Student: The target is the glycine betaine transport ATP-binding protein OpuAA from a Clostridiales bacterium, possibly just one domain of it.

Target sequence: MHNGRIIQSGTPEEMSTNPADDYVRNFIEGADMSMVLRVKHVMFTPHCIVREHVSPASAVMEMRENQVSSAYAVGDDMKLMGVITLDDAIKARQEKLPLFSVITKNIPVTGEEVLIKDIIQKAAEARLPIAVVGDRGKLKGIVSRASVLSSLA

Starting minibinder: GEEAEEVEIENEEDFERTVERARKRMKRIYREGRRKGESEEEIISNFLDDFVERQAPLYGGGHNLNHQYIFRARRILVRELFERLRSQ

Computed backbone of the complex, before any changes:
């Protein structure tokens, strides 16, 4: 018996009980990058971030300068609080509301260590980019349906 | 045109230098992982972590980042790492 892989098990269909070996073997045989790539490997820096003290007018200006229609709202130490859309920032400016009173809090979120194969369906169904959070809910990046698909091309 | 060829050649030279630098780190990660008895999955994950960490300024949005070259380099190097794991 070699100290290598798979040698002379008694059956051609070796029934693996080692999940880690199954992962690597499936990647090797199928060359499927989604089985080894994690969200942290494909995420992008968020294009626009706003903090609580930013006025709605300033948020509108910043989103327009960055040519984006939304910004991630973060608190202390980059803790993700949600998303503010350009439309909601404009509404807050018109109604003289605090910027963070118009946060959309129920947004898609994932972790850095999640495998791409486990996020594909969520990415396909999401209307917004998925926020990537790390320890203590800190915003680390974003992924989108397009970025997930392009990373596997 | 000749201007288009010069741009393509310069882009490919930058790409090749990037791949070669990352290949050297990949080989080191491979050797260290084998010495430590790491699984193939661990070795691949460690390379991917290193590759992204070294490219963080390019992902940071302050550079003229061409993601197509970065993804291409990653695929090439993961395939090379896979071949080493299979052949050893």
């Amino acid at each position: 018996m070699h100290n290598g892989r798979i040698i002379q098990s008694g059956t051609p269909e070796e029934m693996s009980t080692n999940p880690a070996d199954d992962y690597v073997r499936n990647f090797i045989e199928g060359a499927d990058m989604s089985m080894v790539l994690r969200v942290k490997h494909v995420m992008f820096t968020p294009h626009c971030i706003v903090r609580e003290h930013v006025s709605p007018a300033s948020a509108v200006m910043e989103m327009r300068e960055n040519q984006v229609s939304s910004a991630y709202a973060v608190g202390d130490d980059m803790k993700l609080m949600g998303v503010i859309t350009l439309d909601d920032a404009i509404k807050a400016r018109q109604e003289k509301l605090p910027l963070f009173s118009v946060i959309t809090k129920n947004i898609p979120v994932t972790g850095e260590e999640v495998l791409i194969k486990d996020i594909i369906q969520k990415a396909a169904e999401a209307r917004l980019p998925i926020a990537v959070v790390g320890d203590r809910g800190k915003l680390k990046g974003i992924v989108s349906r397009a970025s997930v698909l392009s990373s596997l091309a | 045109g000749e201007e288009a060829e010069e741009v393509e050649i310069e882009n490919e030279e930058d790409f090749e230098r990037t791949v070669e630098r990352a290949r050297k780190r990949m080989k080191r990660i491979y050797r260290e992982g084998r010495r430590k008895g790491e699984s193939e999955e661990e070795i691949i994950s460690n390379f991917l972590d290193d590759f992204v960490e070294r490219q963080a300024p390019l992902y940071g949005g302050g550079h003229n980042l061409n993601h197509q070259y970065i993804f291409r380099a990653r695929r090439i190097l993961v395939r090379e790492l896979f071949e080493r794991l299979r052949s050893q």

Tutor: All the structures and outcomes here are computed predictions, and none is a measurement.

Student: What does E40R do, in the binder's second helix?

Tutor: The starting design has no reliable docking pose, so E40 has no known partner. The mutant scores about level with it and is not kept. R40 forms no lasting contact, so the charge reversal seems to offer the target nothing.

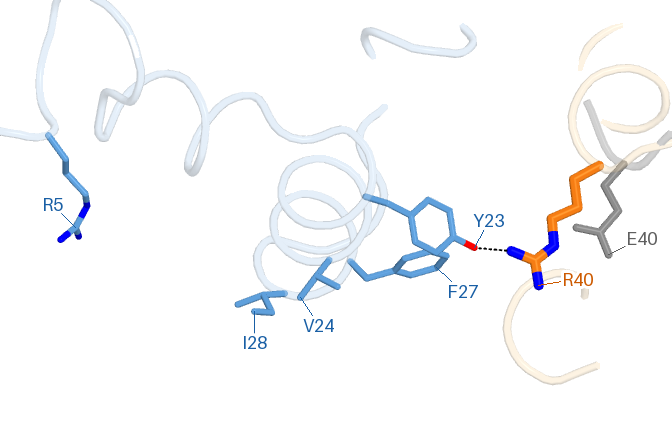
Binder mutation E40R with target Y23, V24, F27 and I28; the old side chain is gray, the new one orange and the target blue. Only one of the repeated predictions is pictured each time, with dashes for its possible hydrogen bonds; some don't hold up in repeat predictions, and the text doesn't count them.

Student: What about R74M, in the third helix?

Tutor: R74 likewise has no defined contacts. This mutant scores far above the start and becomes the best design so far. A pose emerges, with M74 grazing target M33, L37 and H41. Such light contact explains little, but removing a charge beside a largely hydrophobic patch may let the helix settle there.

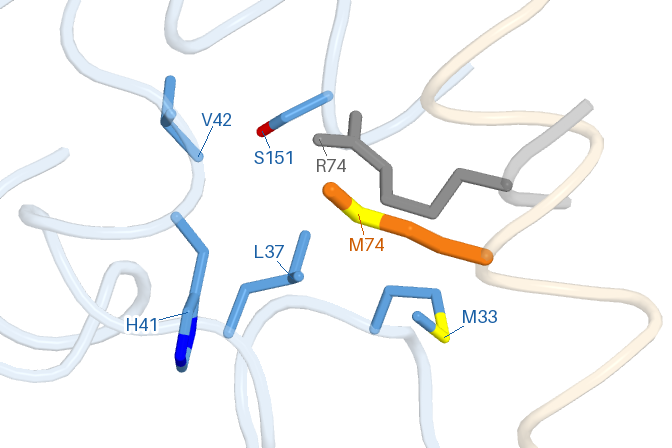
Binder mutation R74M with target M33, L37 and H41.

Student: And F82R, further along that helix?

Tutor: F82 rests against target V24, F27 and I28. The change is expected to help, and it is carried forward. The pose shifts, and R82 lies against target D32, hydrogen-bonding to its backbone. Binder V78 leaves target F27, but M74 now packs against L37 and binder R79 forms a salt bridge with target E29. Arginine probably favors a placement along this acidic stretch.

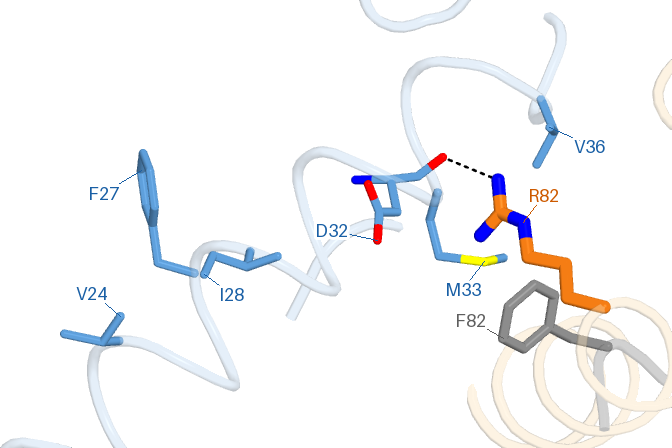
Binder mutation F82R with target V24, F27, I28 and D32.

Student: How does L48V+G60S fare?

Tutor: L48, in the second helix, sits against target V36, L37 and H41, while G60, in a loop, has no steady partner. The pair scores below the best design so far and is dropped. V48 no longer reaches L37, and binder R82 loses its bond to D32. New contacts, including a backbone hydrogen bond from S60 to target T45, don't compensate. Shortening the leucine may be the cost, though the two mutations can't be separated.

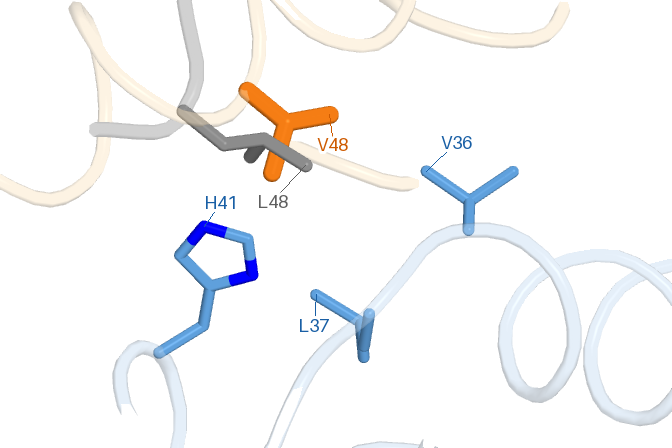
Binder mutation L48V with target V36, L37 and H41.

Student: What happens with M74T?

Tutor: M74 packs against target L37. Threonine is expected to hurt badly, so methionine stays. T74 only skims target M33, the pose moves, and binder F71 and R82 lose their contacts with target S150 and D32. Given the arginine result, this position seems to need a side chain that is both long and nonpolar.

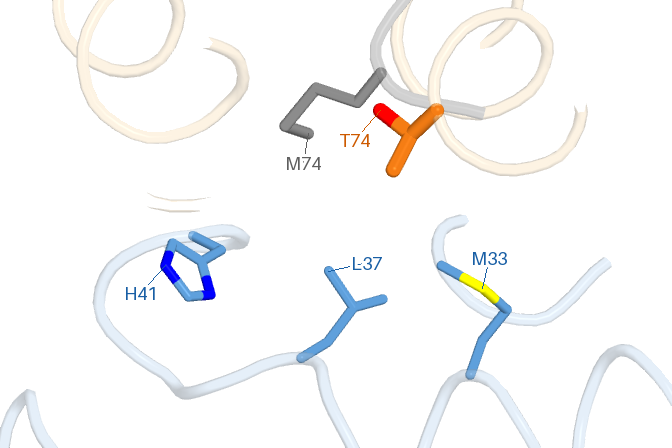
Binder mutation M74T with target M33, L37 and H41.

Student: And Y59F, in the binder's loop?

Tutor: Y59 leans on target T45. The mutant scores below the best design so far and is set aside. F59 holds no stable contact, and binder M74 slips off L37. Only a hydroxyl is removed, so that group may help position the ring, although no hydrogen bond from it is evident.

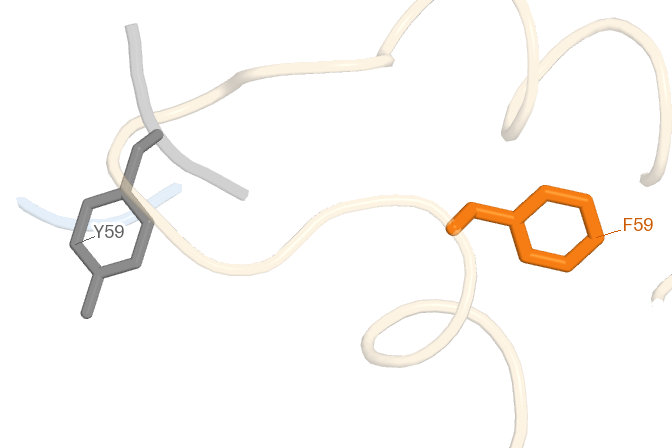
Binder mutation Y59F, with the old binder overlaid on the new pose and no target residue close enough to draw.

Student: What does R75L do?

Tutor: R75, in the third helix, lies against target E29, forms a salt bridge with it and hydrogen-bonds to the backbone of target L152 and A153. Leucine scores far below it and is discarded. The mutant has no dependable pose at all. Leucine offers neither charge nor side-chain hydrogen bonds, so the link between those two target segments is presumably essential.

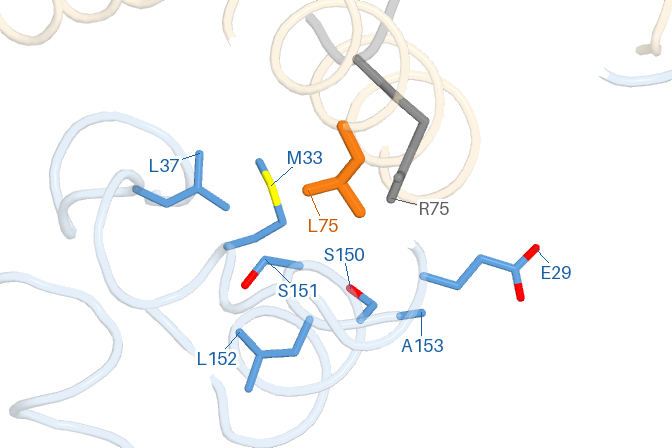
Binder mutation R75L with target E29, L152 and A153.

Student: How about Y59I?

Tutor: This again replaces the tyrosine resting on target T45. It is expected to hurt, and Y59 stays. I59 just brushes T45, and binder M74 loses L37. A shorter, branched side chain probably cannot cover the same surface.

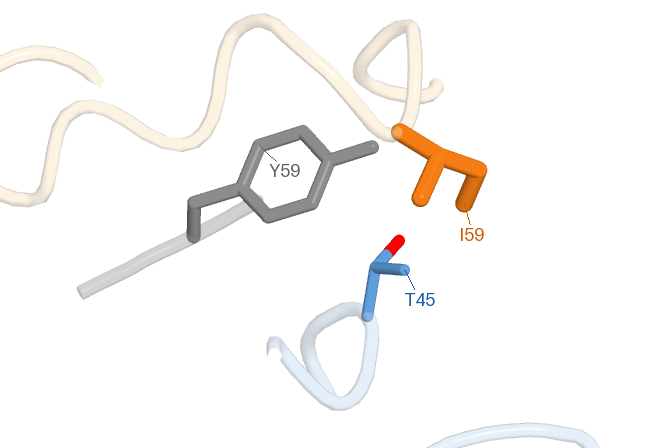
Binder mutation Y59I with target T45, the old binder overlaid on the new pose.

Student: And Y59L?

Tutor: The same T45 contact is at stake. Leucine also scores below tyrosine and is not kept. It finds no lasting partner, and M74 again leaves L37. With all three nonpolar replacements falling short, hydrophobicity alone seems insufficient, and tyrosine's reach or polar tip may matter.

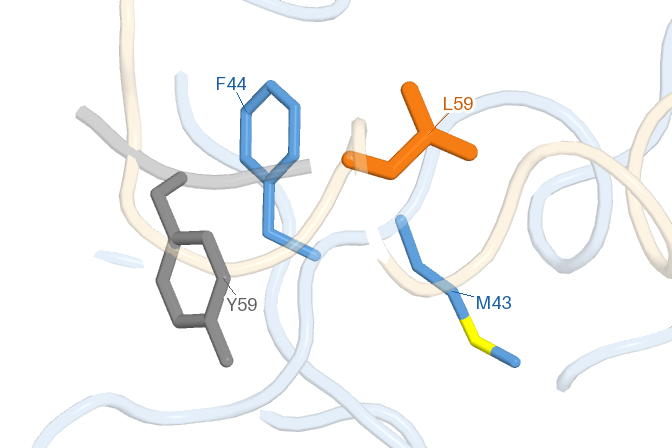
Binder mutation Y59L with target M43 and F44, the old binder overlaid on the new pose.

Student: What comes of S45N+H67Q?

Tutor: Binder S45, in the second helix, lightly touches target R38 and H41, and H67, in the third, packs against target F44. Together the mutations score above the best design so far, and both are carried forward. N45 hydrogen-bonds to target R38 and K40, Q67 grazes target S147 and S150, and binder M74 loses its packing on L37. Both amides suit polar neighbors, but this mutant alone cannot say which matters.

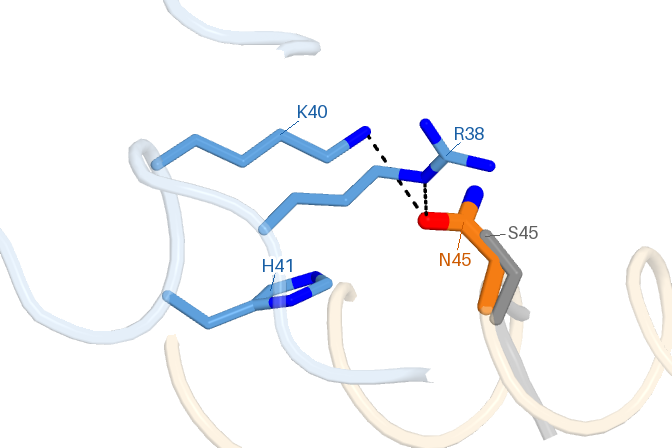
Binder mutation S45N with target R38, K40 and H41.

Student: What about V52S?

Tutor: V52, in the second helix, sits against target H41. Serine is expected to hurt and is dropped. S52 still touches H41, but binder L58 loses both its packing on target F44 and its backbone-to-backbone hydrogen bond with T45. Valine's nonpolar bulk may support the nearby loop.

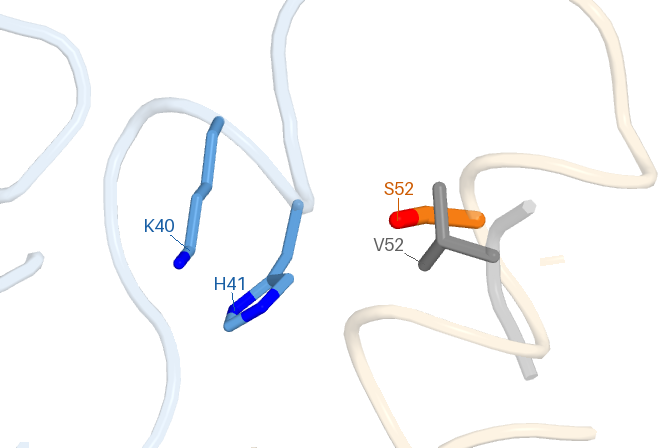
Binder mutation V52S with target K40 and H41.

Student: And L48S?

Tutor: L48 covers target V36, L37 and H41. The mutant scores far below the best design so far, so leucine stays. No credible pose remains. A small polar side chain likely leaves this hydrophobic patch unfilled, which fits the suspicion about valine here.

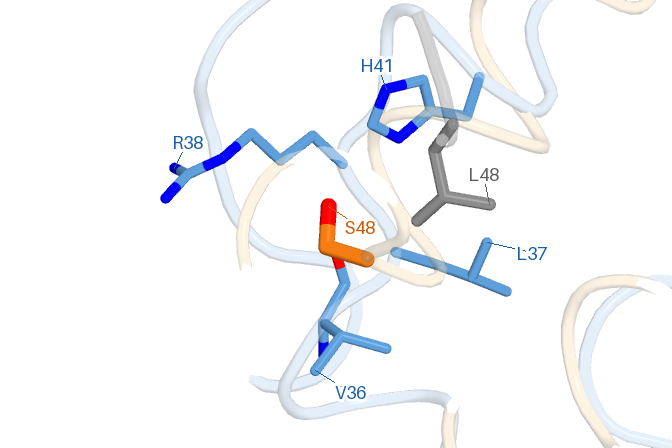
Binder mutation L48S with target V36, L37 and H41, the mutant overlaid on the earlier design's pose.

Student: How does the binder respond to E41R?

Tutor: E41, in the second helix, has no regular contact with the target. The score is essentially unchanged, and the mutation is not adopted. R41 comes near the positive charge of target R38, but apparently at little cost, perhaps because both can move in solvent.

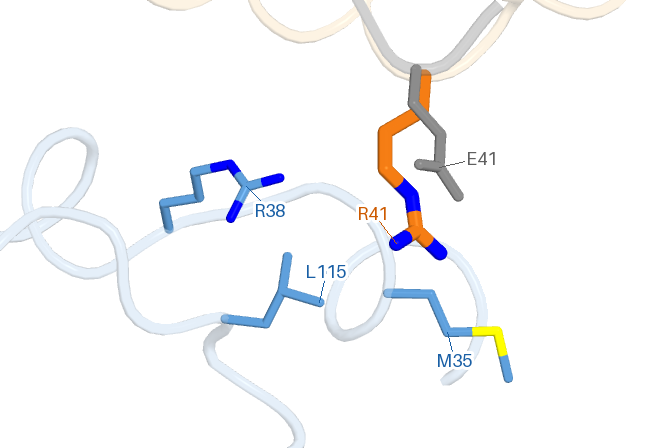
Binder mutation E41R with target M35, R38 and L115.

Student: What does P57N+R79K do?

Tutor: Binder P57, in the loop, grazes target T45, and R79 by now only brushes target E29. The combination is expected to hurt and is left behind. Neither new residue keeps a contact. Binder L58 also loses a backbone hydrogen bond to T45, and R75 loses its bond to A153. Proline may brace the loop, or arginine may steady the helix's position, and either could be responsible.

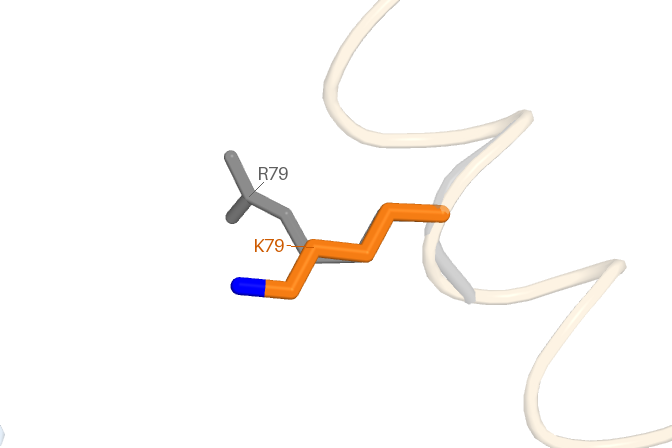
Binder mutation R79K, with the old binder overlaid on the new pose and no target residue close enough to draw.

Student: What about F71H, in the third helix?

Tutor: F71 nestles against target V42, S150 and S151. Histidine scores below phenylalanine and is not kept. H71 still packs against both serines and hydrogen-bonds to S150 and the S151 backbone, but it loses V42. Binder R75 trades its A153 bond for one to S150, while binder H63 and M74 gain packing. The added contacts apparently don't replace a nonpolar ring reaching V42.

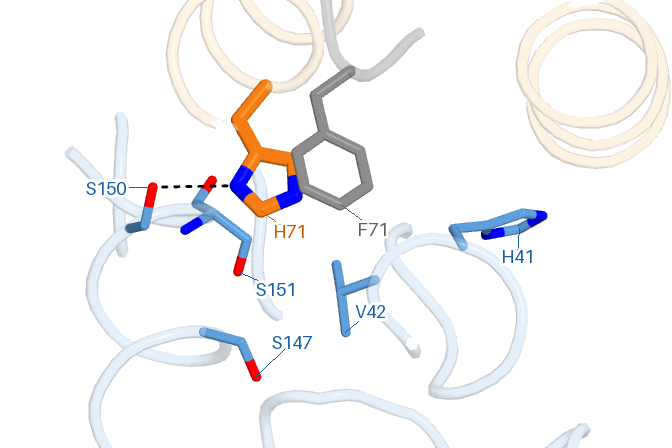
Binder mutation F71H with target V42, S150 and S151.

Student: And N45S, which restores the original serine?

Tutor: Binder N45 hydrogen-bonds to target R38 and K40. The reversal scores about even with the best design so far, which keeps N45. S45 only skims R38 and H41, and binder M74 regains L37. Those hydrogen bonds therefore seem dispensable. Since this mutant retains Q67, the earlier gain probably comes from H67Q, though its faint contacts don't explain why.

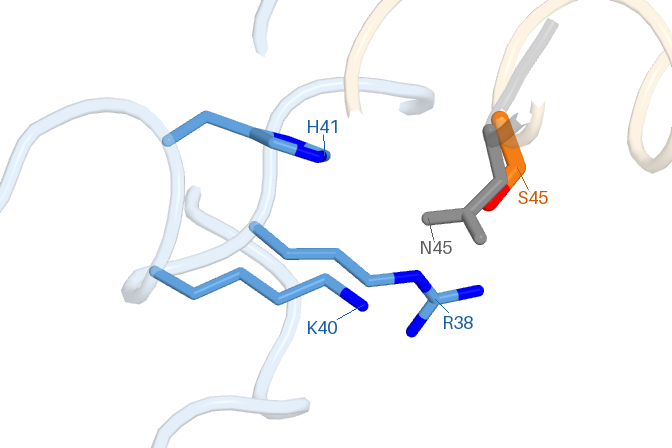
Binder mutation N45S with target R38, K40 and H41.

Student: How does V52S+Q68K turn out?

Tutor: V52 rests on target H41, and Q68, in the third helix, has no steady partner. The mutant scores below the best design so far and is dropped. S52 keeps H41, and K68 just reaches target S150. Binder L58 again loses F44 and its backbone pairing with T45, and N45 loses R38. V52S hurts on its own, so it is the likely cause, and lysine does not rescue it.

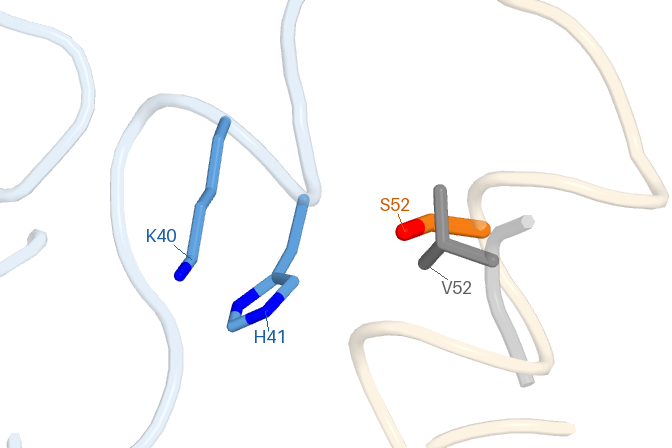
Binder mutation V52S with target K40 and H41.

Student: Which design comes out best overall?

Tutor: The one carrying S45N+H67Q+R74M+F82R. It scores far above the start, and its interface is predicted with confidence.

Its sequence is: GEEAEEVEIENEEDFERTVERARKRMKRIYREGRRKGESEEEIINNFLDDFVERQAPLYGGGHNLNQQYIFRAMRILVRELRERLRSQ

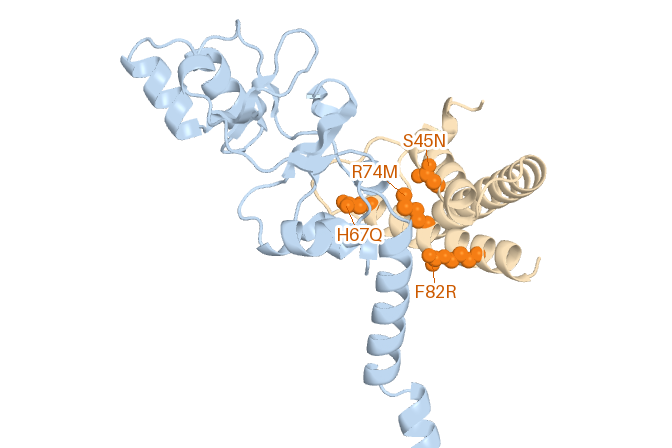
The final complex, with the target pale blue, the binder pale orange and the side chains changed from the start as orange spheres.

Student: What does this target want from a binder?

Tutor: The predictions favor a hydrophobic center with polar anchors around it. Binder L48 covers target V36, L37 and H41, flanked by I44 on V36 and V52 on H41. F71 reaches target V42, V78 meets M33, and position 74 does best with methionine, even without steady packing.

On the acidic side, they favor arginine at binder 75, linking target E29 to the backbone of L152 and A153, and at 82, beside D32. Binder D49 pairs with target K40 and H41. In the binder's loop, L58 packs against target F44 and bonds to T45 through its backbone, with tyrosine preferred at 59. Glutamine appears useful at 67, while the changes at binder 40, 41 and 45 matter little.

The predictions argue against small polar residues at binder 48, 52 or 74, arginine at 74, leucine at 75, purely nonpolar replacements at 59, and giving up the nonpolar ring at 71 for extra hydrogen bonds.